User: The target is a NUDIX hydrolase from an unclassified Okeania, possibly a single domain: MPGRDYRKSVNDKNNKADFKVGVDNVIFSVDTQQNRLLVLLVMREKEPFINYWSLPGTLVIQGESLEAAAYRILAEKIKVKNLYLEQLYSFGGPERDPRESIYNCRYLSVSYFALVKHQKQQDYIQFYCVI

The starting minibinder has 71 residues: MSLYEYFLSRRKNKRIKAEDGEYEVLAAQLIEEDGKQYLQVAAQDKDGNIVLFEFEYDEDKDTLTLVDVER

The predicted pose of the binder on its target:
Amino acid sequence: MPGRDYRKSVNDKNNKADFKVGVDNVIFSVDTQQNRLLVLLVMREKEPFINYWSLPGTLVIQGESLEAAAYRILAEKIKVKNLYLEQLYSFGGPERDPRESIYNCRYLSVSYFALVKHQKQQDYIQFYCVI
Amino acid sequence: MSLYEYFLSRRKNKRIKAEDGEYEVLAAQLIEEDGKQYLQVAAQDKDGNIVLFEFEYDEDKDTLTLVDVER
């Protein structure tokens, strides 16, 4: 069927949601010298929201487990090895992800976390102070 | 609600008693390294100082042994 937007049709037809599934990593960095708990953010490189700071995340690719996607984020976006990731929570509320109104679909994010000692900042990484 | 606020809203208030006082647990993670299990704990005292405790966990005895503190 030429010209039809499959995503819009599926969402309207059967009253069941189609989710894009992604993973976000919440990396807590502990700064005992300045008494801060920090969270690692990266700058987005793609639309929508290019140049915004966000949690390091990705959509799950075909044939990939959630845990594998979480570790792939470390390799691709943070270039860190030897972090232990633990699944934290699933965020799937409607209208939670601003991309939902742009692409007219639902987003599910499964969060993983790590707790690390704070180290010197790299140029492509920013830390947000939570305490 | 931030992820930090969400993380805290689901916590039980957990404390560590140390010889120098009590600490409130901010975050904790059980990790495995070289076949041993360790519990890392970020905690805060009443004055706002943040400390990183590390315990070795013995799964068979269900015990924690303090092996490092970073102040």
């Amino acid at each position: 069927m030429p010209g039809r937007d499959y995503r819009k049709s599926v969402n309207d037809k059967n009253n069941k949601a189609d989710f894009k599934v992604g993973v976000d990593n919440v990396i807590f960095s502990v700064d005992t010298q300045q008494n801060r708990l920090l969270v690692l953010l990266v700058m987005r490189e793609k639309e929508p929201f290019i140049n915004y700071w966000s949690l390091p995340g990705t959509l799950v690719i075909q044939g990939e487990s959630l845990e594998a996607a979480a570790y792939r984020i470390l390799a691709e976006k943070i270039k860190v090895k030897n972090l232990y990731l633990e699944q934290l929570y699933s965020f799937g509320g409607p209208e939670r992800d601003p991309r939902e109104s742009i692409y007219n679909c639902r987003y599910l994010s499964v969060s993983y976390f790590a707790l690390v000692k704070h180290q010197k900042q790299q140029d492509y990484i920013q830390f947000y102070c939570v305490i | 609600m931030s992820l930090y606020e969400y993380f805290l809203s689901r916590r039980k208030n957990k404390r560590i008693k140390a010889e120098d006082g009590e600490y409130e647990v901010l975050a904790a993670q059980l990790i495995e390294e070289d076949g041993k299990q360790y519990l890392q704990v970020a905690a805060q005292d009443k004055d706002g100082n943040i400390v990183l405790f590390e315990f070795e966990y013995d799964e068979d005895k269900d015990t924690l042994t303090l092996v490092d503190v970073e102040r």

Where do they meet?

Advisor: The site is mostly target strands. The binder's first helix lies against target Leu88, Tyr89, Phe91 and Val130, while its strands cover Asn35, Tyr84, Phe113, Leu115 and Lys117. All structures here are modeled, so every effect on binding is a prediction, not a measurement.

User: What does Q40Y+I50Y do to the binder?

Advisor: Predicted binding is weaker. In the starting strands, Gln40 only grazes target Leu115, while Ile50 rests on target Asn35 and Arg36 and makes a backbone hydrogen bond to Asn35. The tyrosines may be too bulky, but the variant has no reliable pose to confirm that.

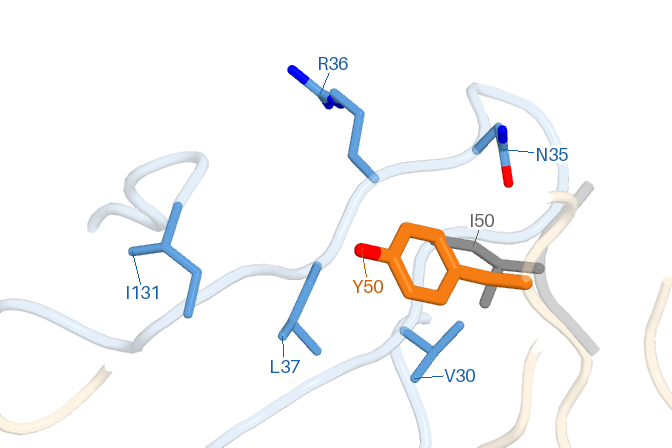
I50Y near target Asn35 and Arg36, with the old side chain gray, the new one orange and target residues blue. Throughout, dashed lines are the polar contacts of just the one model drawn; the text follows the consensus of the predictions, so the two can differ.

User: And Q29H+E70P?

Advisor: This also weakens predicted binding, and the pose is uncertain. Binder Gln29 hydrogen-bonds to the backbone of target Tyr84, Phe113 and Leu115, and binder Glu70 forms a salt bridge with target Lys117. Histidine may not reproduce the amide's geometry, while proline removes the charge and suits strands poorly.

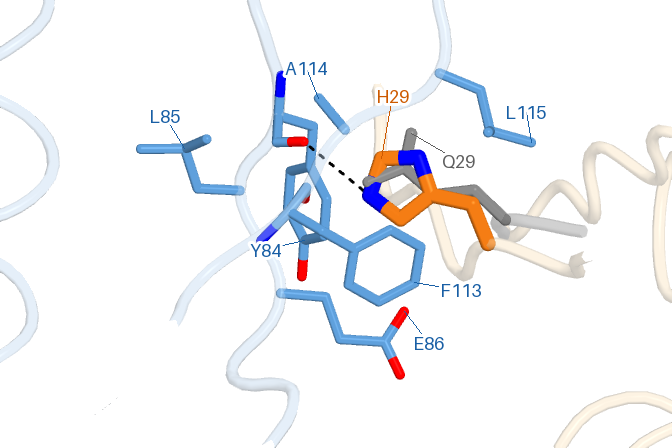
Q29H among target Tyr84, Phe113 and Leu115.

User: What about L26Y+Q29H+A42E+E70R?

Advisor: Predicted binding is much weaker, with no dependable pose. Besides changing Gln29, this enlarges binder Leu26 against target Ile131, puts a charge where Ala42 meets target Val30 and Leu115, and reverses the charge facing target Lys117. Any of these could contribute.

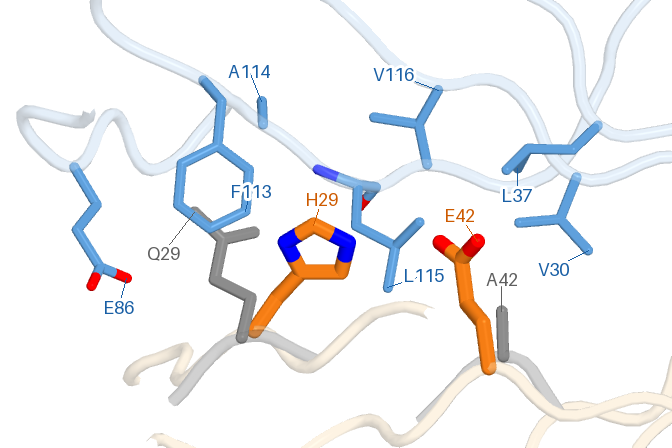
Q29H and A42E laid onto the earlier pose, near target Val30, Phe113 and Leu115.

User: How does A42R+E70Q+R71L fare?

Advisor: Predicted binding falls sharply, and the binder cannot be placed with confidence. Arginine, like glutamate, is probably too long and charged for Ala42's hydrophobic spot. However, the mutations also neutralize Glu70 and replace loop residue Arg71, whose backbone bonds to target Gln33.

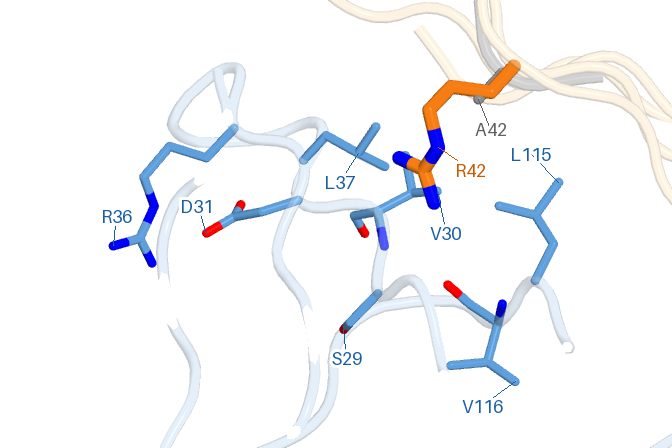
A42R laid onto the earlier pose, near target Val30, Leu37 and Leu115.

User: What happens with Q29D+E70K+R71K?

Advisor: The prediction is far weaker binding, again without a trustworthy pose. Unlike Gln29, aspartate cannot donate side-chain hydrogen bonds to the target backbone, and binder Lys70 might repel target Lys117. R71K keeps its charge, though its effect cannot be separated.

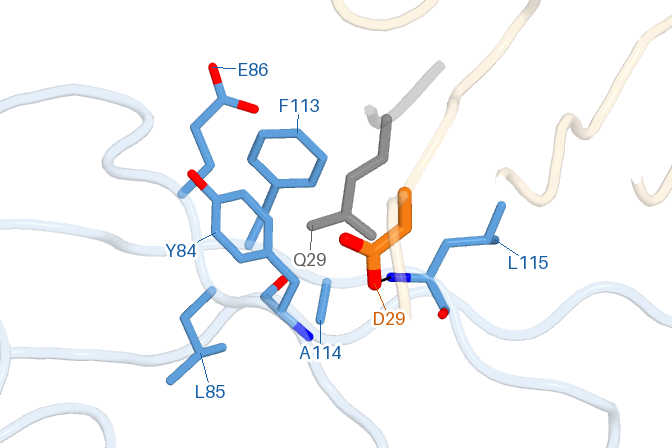
Q29D beside target Tyr84, Glu86 and Leu115.

User: And Y4N+A42E+L52F+E70A?

Advisor: Predicted binding is much weaker. The mutations remove the helix ring touching target Val130, put a charge at binder position 42, and alter Leu52 and Glu70, which both meet target Lys117. With the pose unresolved, no single culprit emerges.

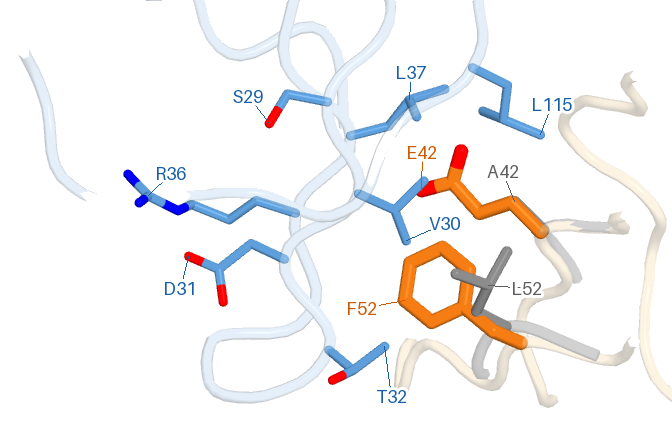
L52F and A42E laid onto the earlier pose, near target Val30, Leu37 and Leu115.

User: What does D68L do alone?

Advisor: Predicted binding is essentially unchanged. Strand residue Asp68 only brushes target Lys117, and leucine makes no lasting contact, so there seems little to lose here. The starting design remains the incumbent.

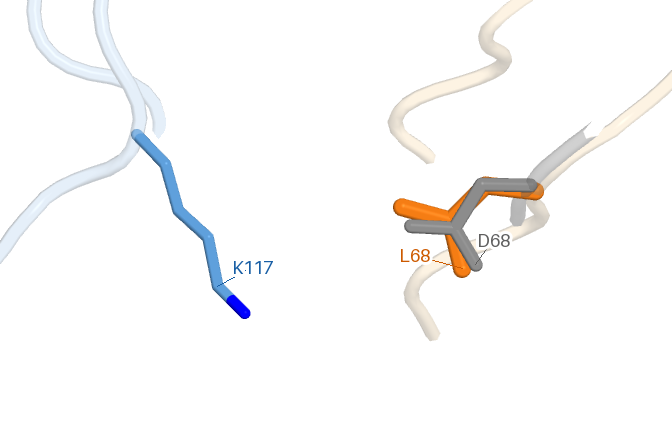
D68L near target Lys117.

User: What about L3I+A27V?

Advisor: Predicted binding is stronger, making this the incumbent. In the helix, Ile3 keeps leucine's contact with target Phe91 and adds Val26. On the second strand, Ala27 touches target Leu115, whereas valine also reaches Phe28, Leu37 and Phe113. These branched side chains probably fill the hydrophobic surface better, although binder Arg71 loses its bond to target Gln33.

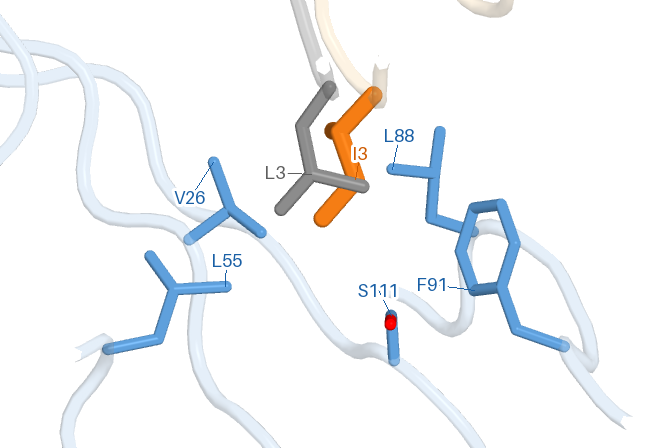
L3I among target Val26, Leu55 and Phe91.

User: How does Y6R+F7I+Q29N+N49R compare?

Advisor: It strengthens predicted binding, and all its mutations carry forward. Binder Arg6 hydrogen-bonds to target Tyr89 and trades tyrosine's Leu88 contact for Phe91. Ile7 keeps target Phe28 and Leu88, exchanging Phe113 for Val26. Asn29 retains the bonds to the target backbone at Tyr84 and Leu115, loses the one at Phe113 and adds one to Glu86, so a shorter amide appears to fit.

Binder Arg49 rests on target Asn35 without asparagine's hydrogen bond, and Glu70's salt bridge disappears. The gain belongs to the combination.

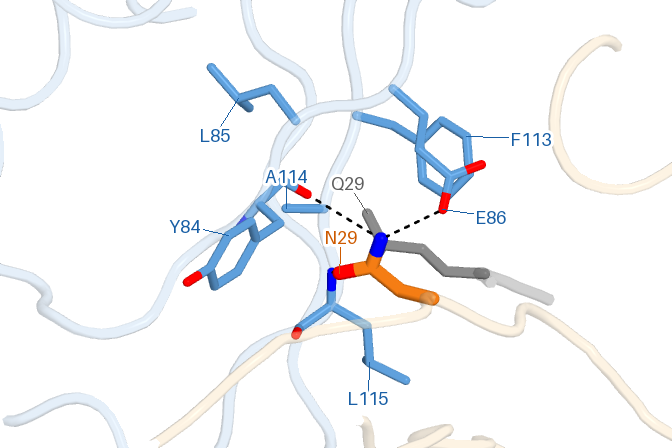
Q29N beside target Tyr84, Glu86 and Leu115.

User: And R11F+Q40D+Q44R?

Advisor: Stronger binding is predicted, so this becomes the incumbent. Helix residue Arg11 has no persistent contact, but phenylalanine settles against target Phe113. Binder Ile7 also reaches Phe113, and Leu8 reaches target Phe28. Positions 40 and 44 remain at the fringe, near target Leu115 and Ile131 respectively. Aromatic packing is the likeliest explanation, though R11F is not isolated.

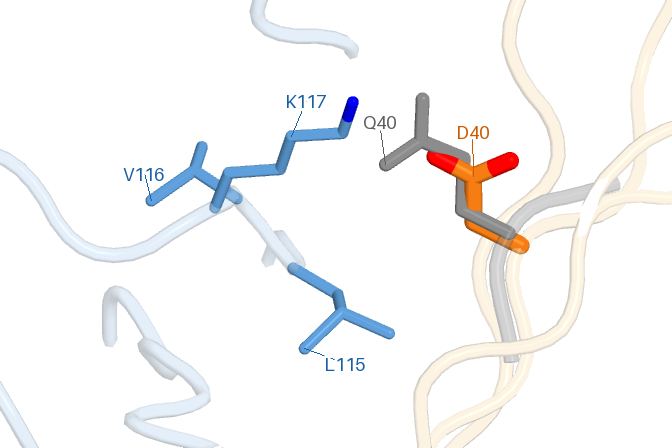
Q40D near target Leu115, Val116 and Lys117.

User: What does S9Y+E32V change?

Advisor: Predicted binding stays about level, and the incumbent stands. Helix residue Ser9 skims target Tyr89, and tyrosine finds no stable partner. Binder Val32 loses Glu32's packing and backbone bond with target Tyr84. Gains elsewhere, including binder Arg10 against target Phe113, may compensate.

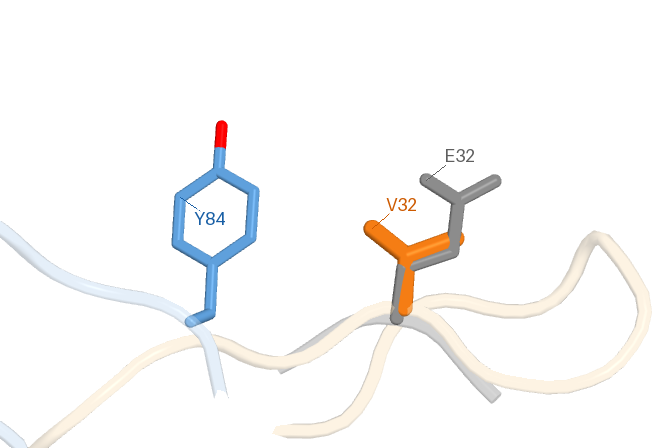
E32V near target Tyr84.

User: What about I7L+V27L+E32V+L52D?

Advisor: Predicted binding is far weaker. Binder Leu7 loses target Val26, and Leu27 trades target Phe113 for Leu37. Asp52 gains a salt bridge with target Lys117 but gives up leucine's packing on Leu115 and Lys117. Val32 again loses hold of target Tyr84, which the previous design tolerates, so poorer hydrophobic fit at the other positions seems the likelier cause.

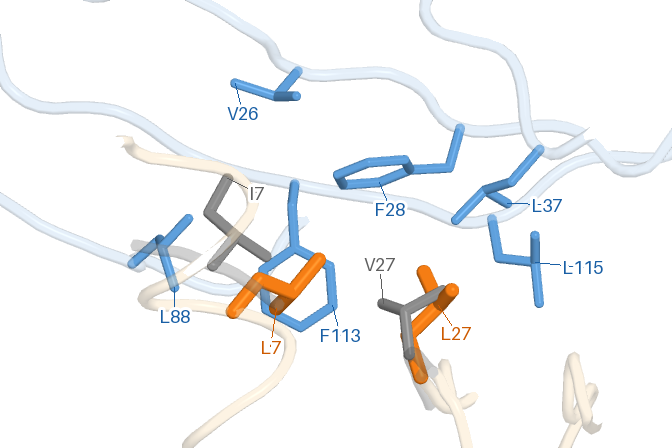
I7L and V27L among target Val26, Phe28, Phe113 and Leu115.

User: How does R6Y+E32Y+L52F do?

Advisor: Predicted binding strengthens, giving a new incumbent. The restored Tyr6 adds target Leu88 to arginine's contacts with Tyr89 and Phe91. Binder Phe52 keeps target Leu115 and Lys117 and extends to Val30, while Tyr32 hardly meets target Tyr84. Binder Asp68 now pairs with Lys117, and Glu70 bonds to target Thr32. Broader hydrophobic coverage may explain the gain, which suggests that L52F's earlier showing reflects its companion mutations.

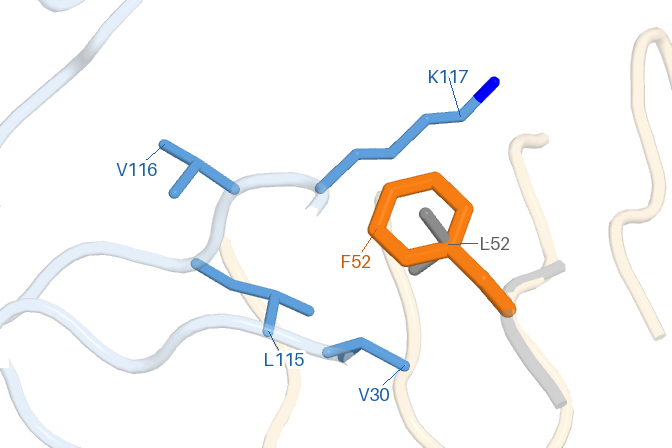
L52F beside target Val30, Leu115 and Lys117.

User: And Y4P alone?

Advisor: Predicted binding is stronger, and the mutation is kept. Binder Tyr4 contacts target Phe28, Val39, Tyr128 and Val130. Proline sits on Val26 and Val39, and binder Leu8 takes over Val130. Proline is often accommodated in a helix's first turn, and its compact ring may let this helix seat better.

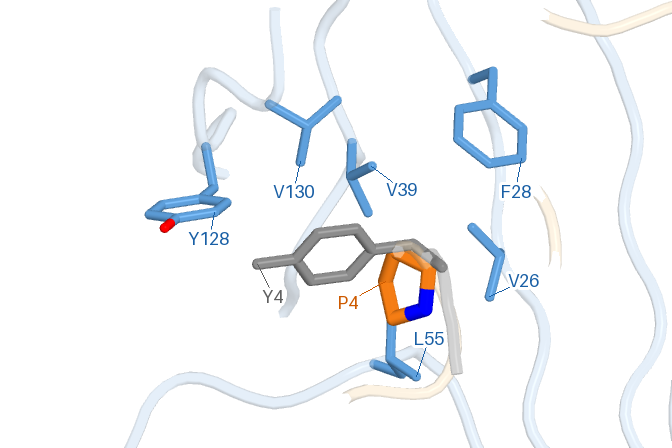
Y4P among target Val26, Phe28, Val39 and Val130.

User: What happens with F11H+N29G+V41K?

Advisor: The result is weaker predicted binding. Binder His11 loses target Phe113, and Gly29 loses asparagine's bonds to target Tyr84, Glu86 and Leu115. Strand position 41 stays marginal to Leu115. The pose shifts, taking binder Ile3 off target Val26, Leu55 and Phe91, which suggests that Phe11, Asn29 or both help position the binder.

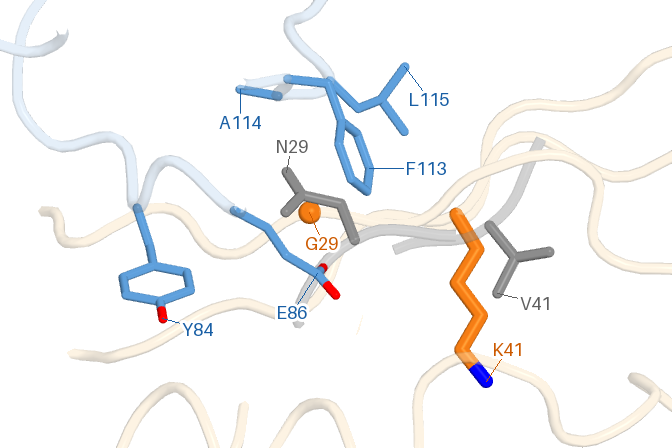
N29G and V41K near target Tyr84, Glu86 and Leu115.

User: What about L30R+V41L+R49Y+E70S?

Advisor: Predicted binding hardly moves, so the incumbent stays. Binder Arg30 keeps leucine's backbone bond to target Glu86 and adds a salt bridge. Ser70 hydrogen-bonds to target Lys117, replacing glutamate's salt bridge and its bond to Thr32. These changes may cancel. Positions 41 and 49 still only skim target Leu115 and Asn35.

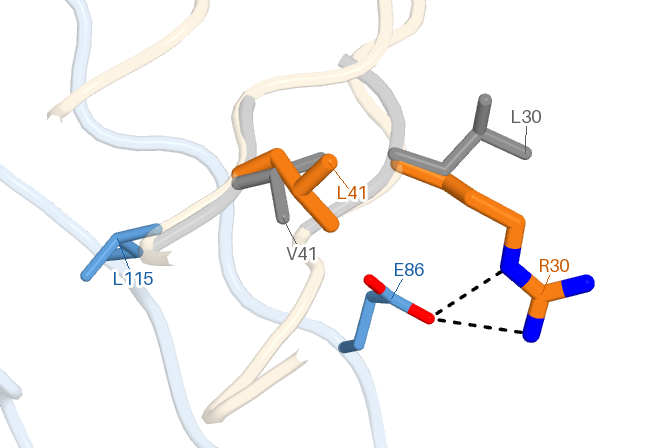
L30R and V41L near target Glu86 and Leu115.

User: Which design is best overall?

Advisor: The incumbent that gains Y4P, with a confidently modeled interface and far stronger predicted binding than the start. It carries L3I+Y4P+F7I+R11F+A27V+Q29N+E32Y+Q40D+Q44R+N49R+L52F.

Its sequence is: MSIPEYILSRFKNKRIKAEDGEYEVLVANLIYEDGKQYLDVAARDKDGRIVFFEFEYDEDKDTLTLVDVER

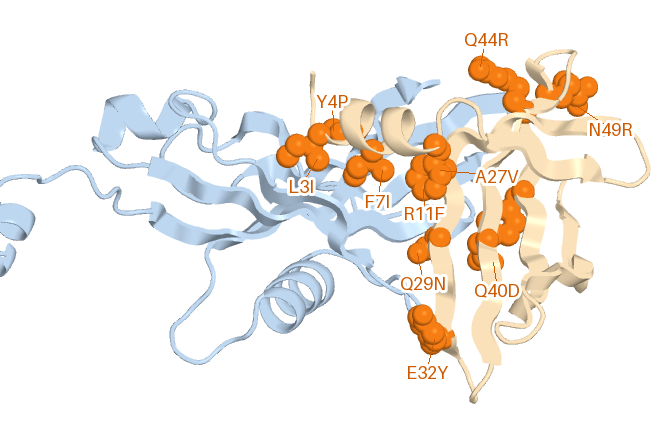
The final complex, with the target pale blue, the binder pale orange and side chains that differ from the start as orange spheres.

User: What does this target want from a binder?

Advisor: The predictions favor closely fitted hydrophobic side chains over target Val26, Phe28, Leu88, Phe91, Phe113 and Leu115. On the binder helix, that means branched Ile3 and Ile7, compact Pro4, and aromatic Tyr6 and Phe11. On its strands, it means Val27, small Ala42 and Phe52. Among these changes, only Pro4's benefit is isolated.

They also favor an amide at binder position 29 to bond with the target backbone at Tyr84 and Leu115. Binder Leu30 and Ile50 add backbone bonds to target Glu86 and Asn35. Acidic residues at binder positions 68 and 70 complement target Lys117, but appear more replaceable.

Avoid long charged side chains at binder position 42, histidine, aspartate or glycine at 29, and trading hydrophobic packing for a salt bridge at 52. Each appears only in combinations with weaker predicted binding, so these cautions remain inferences.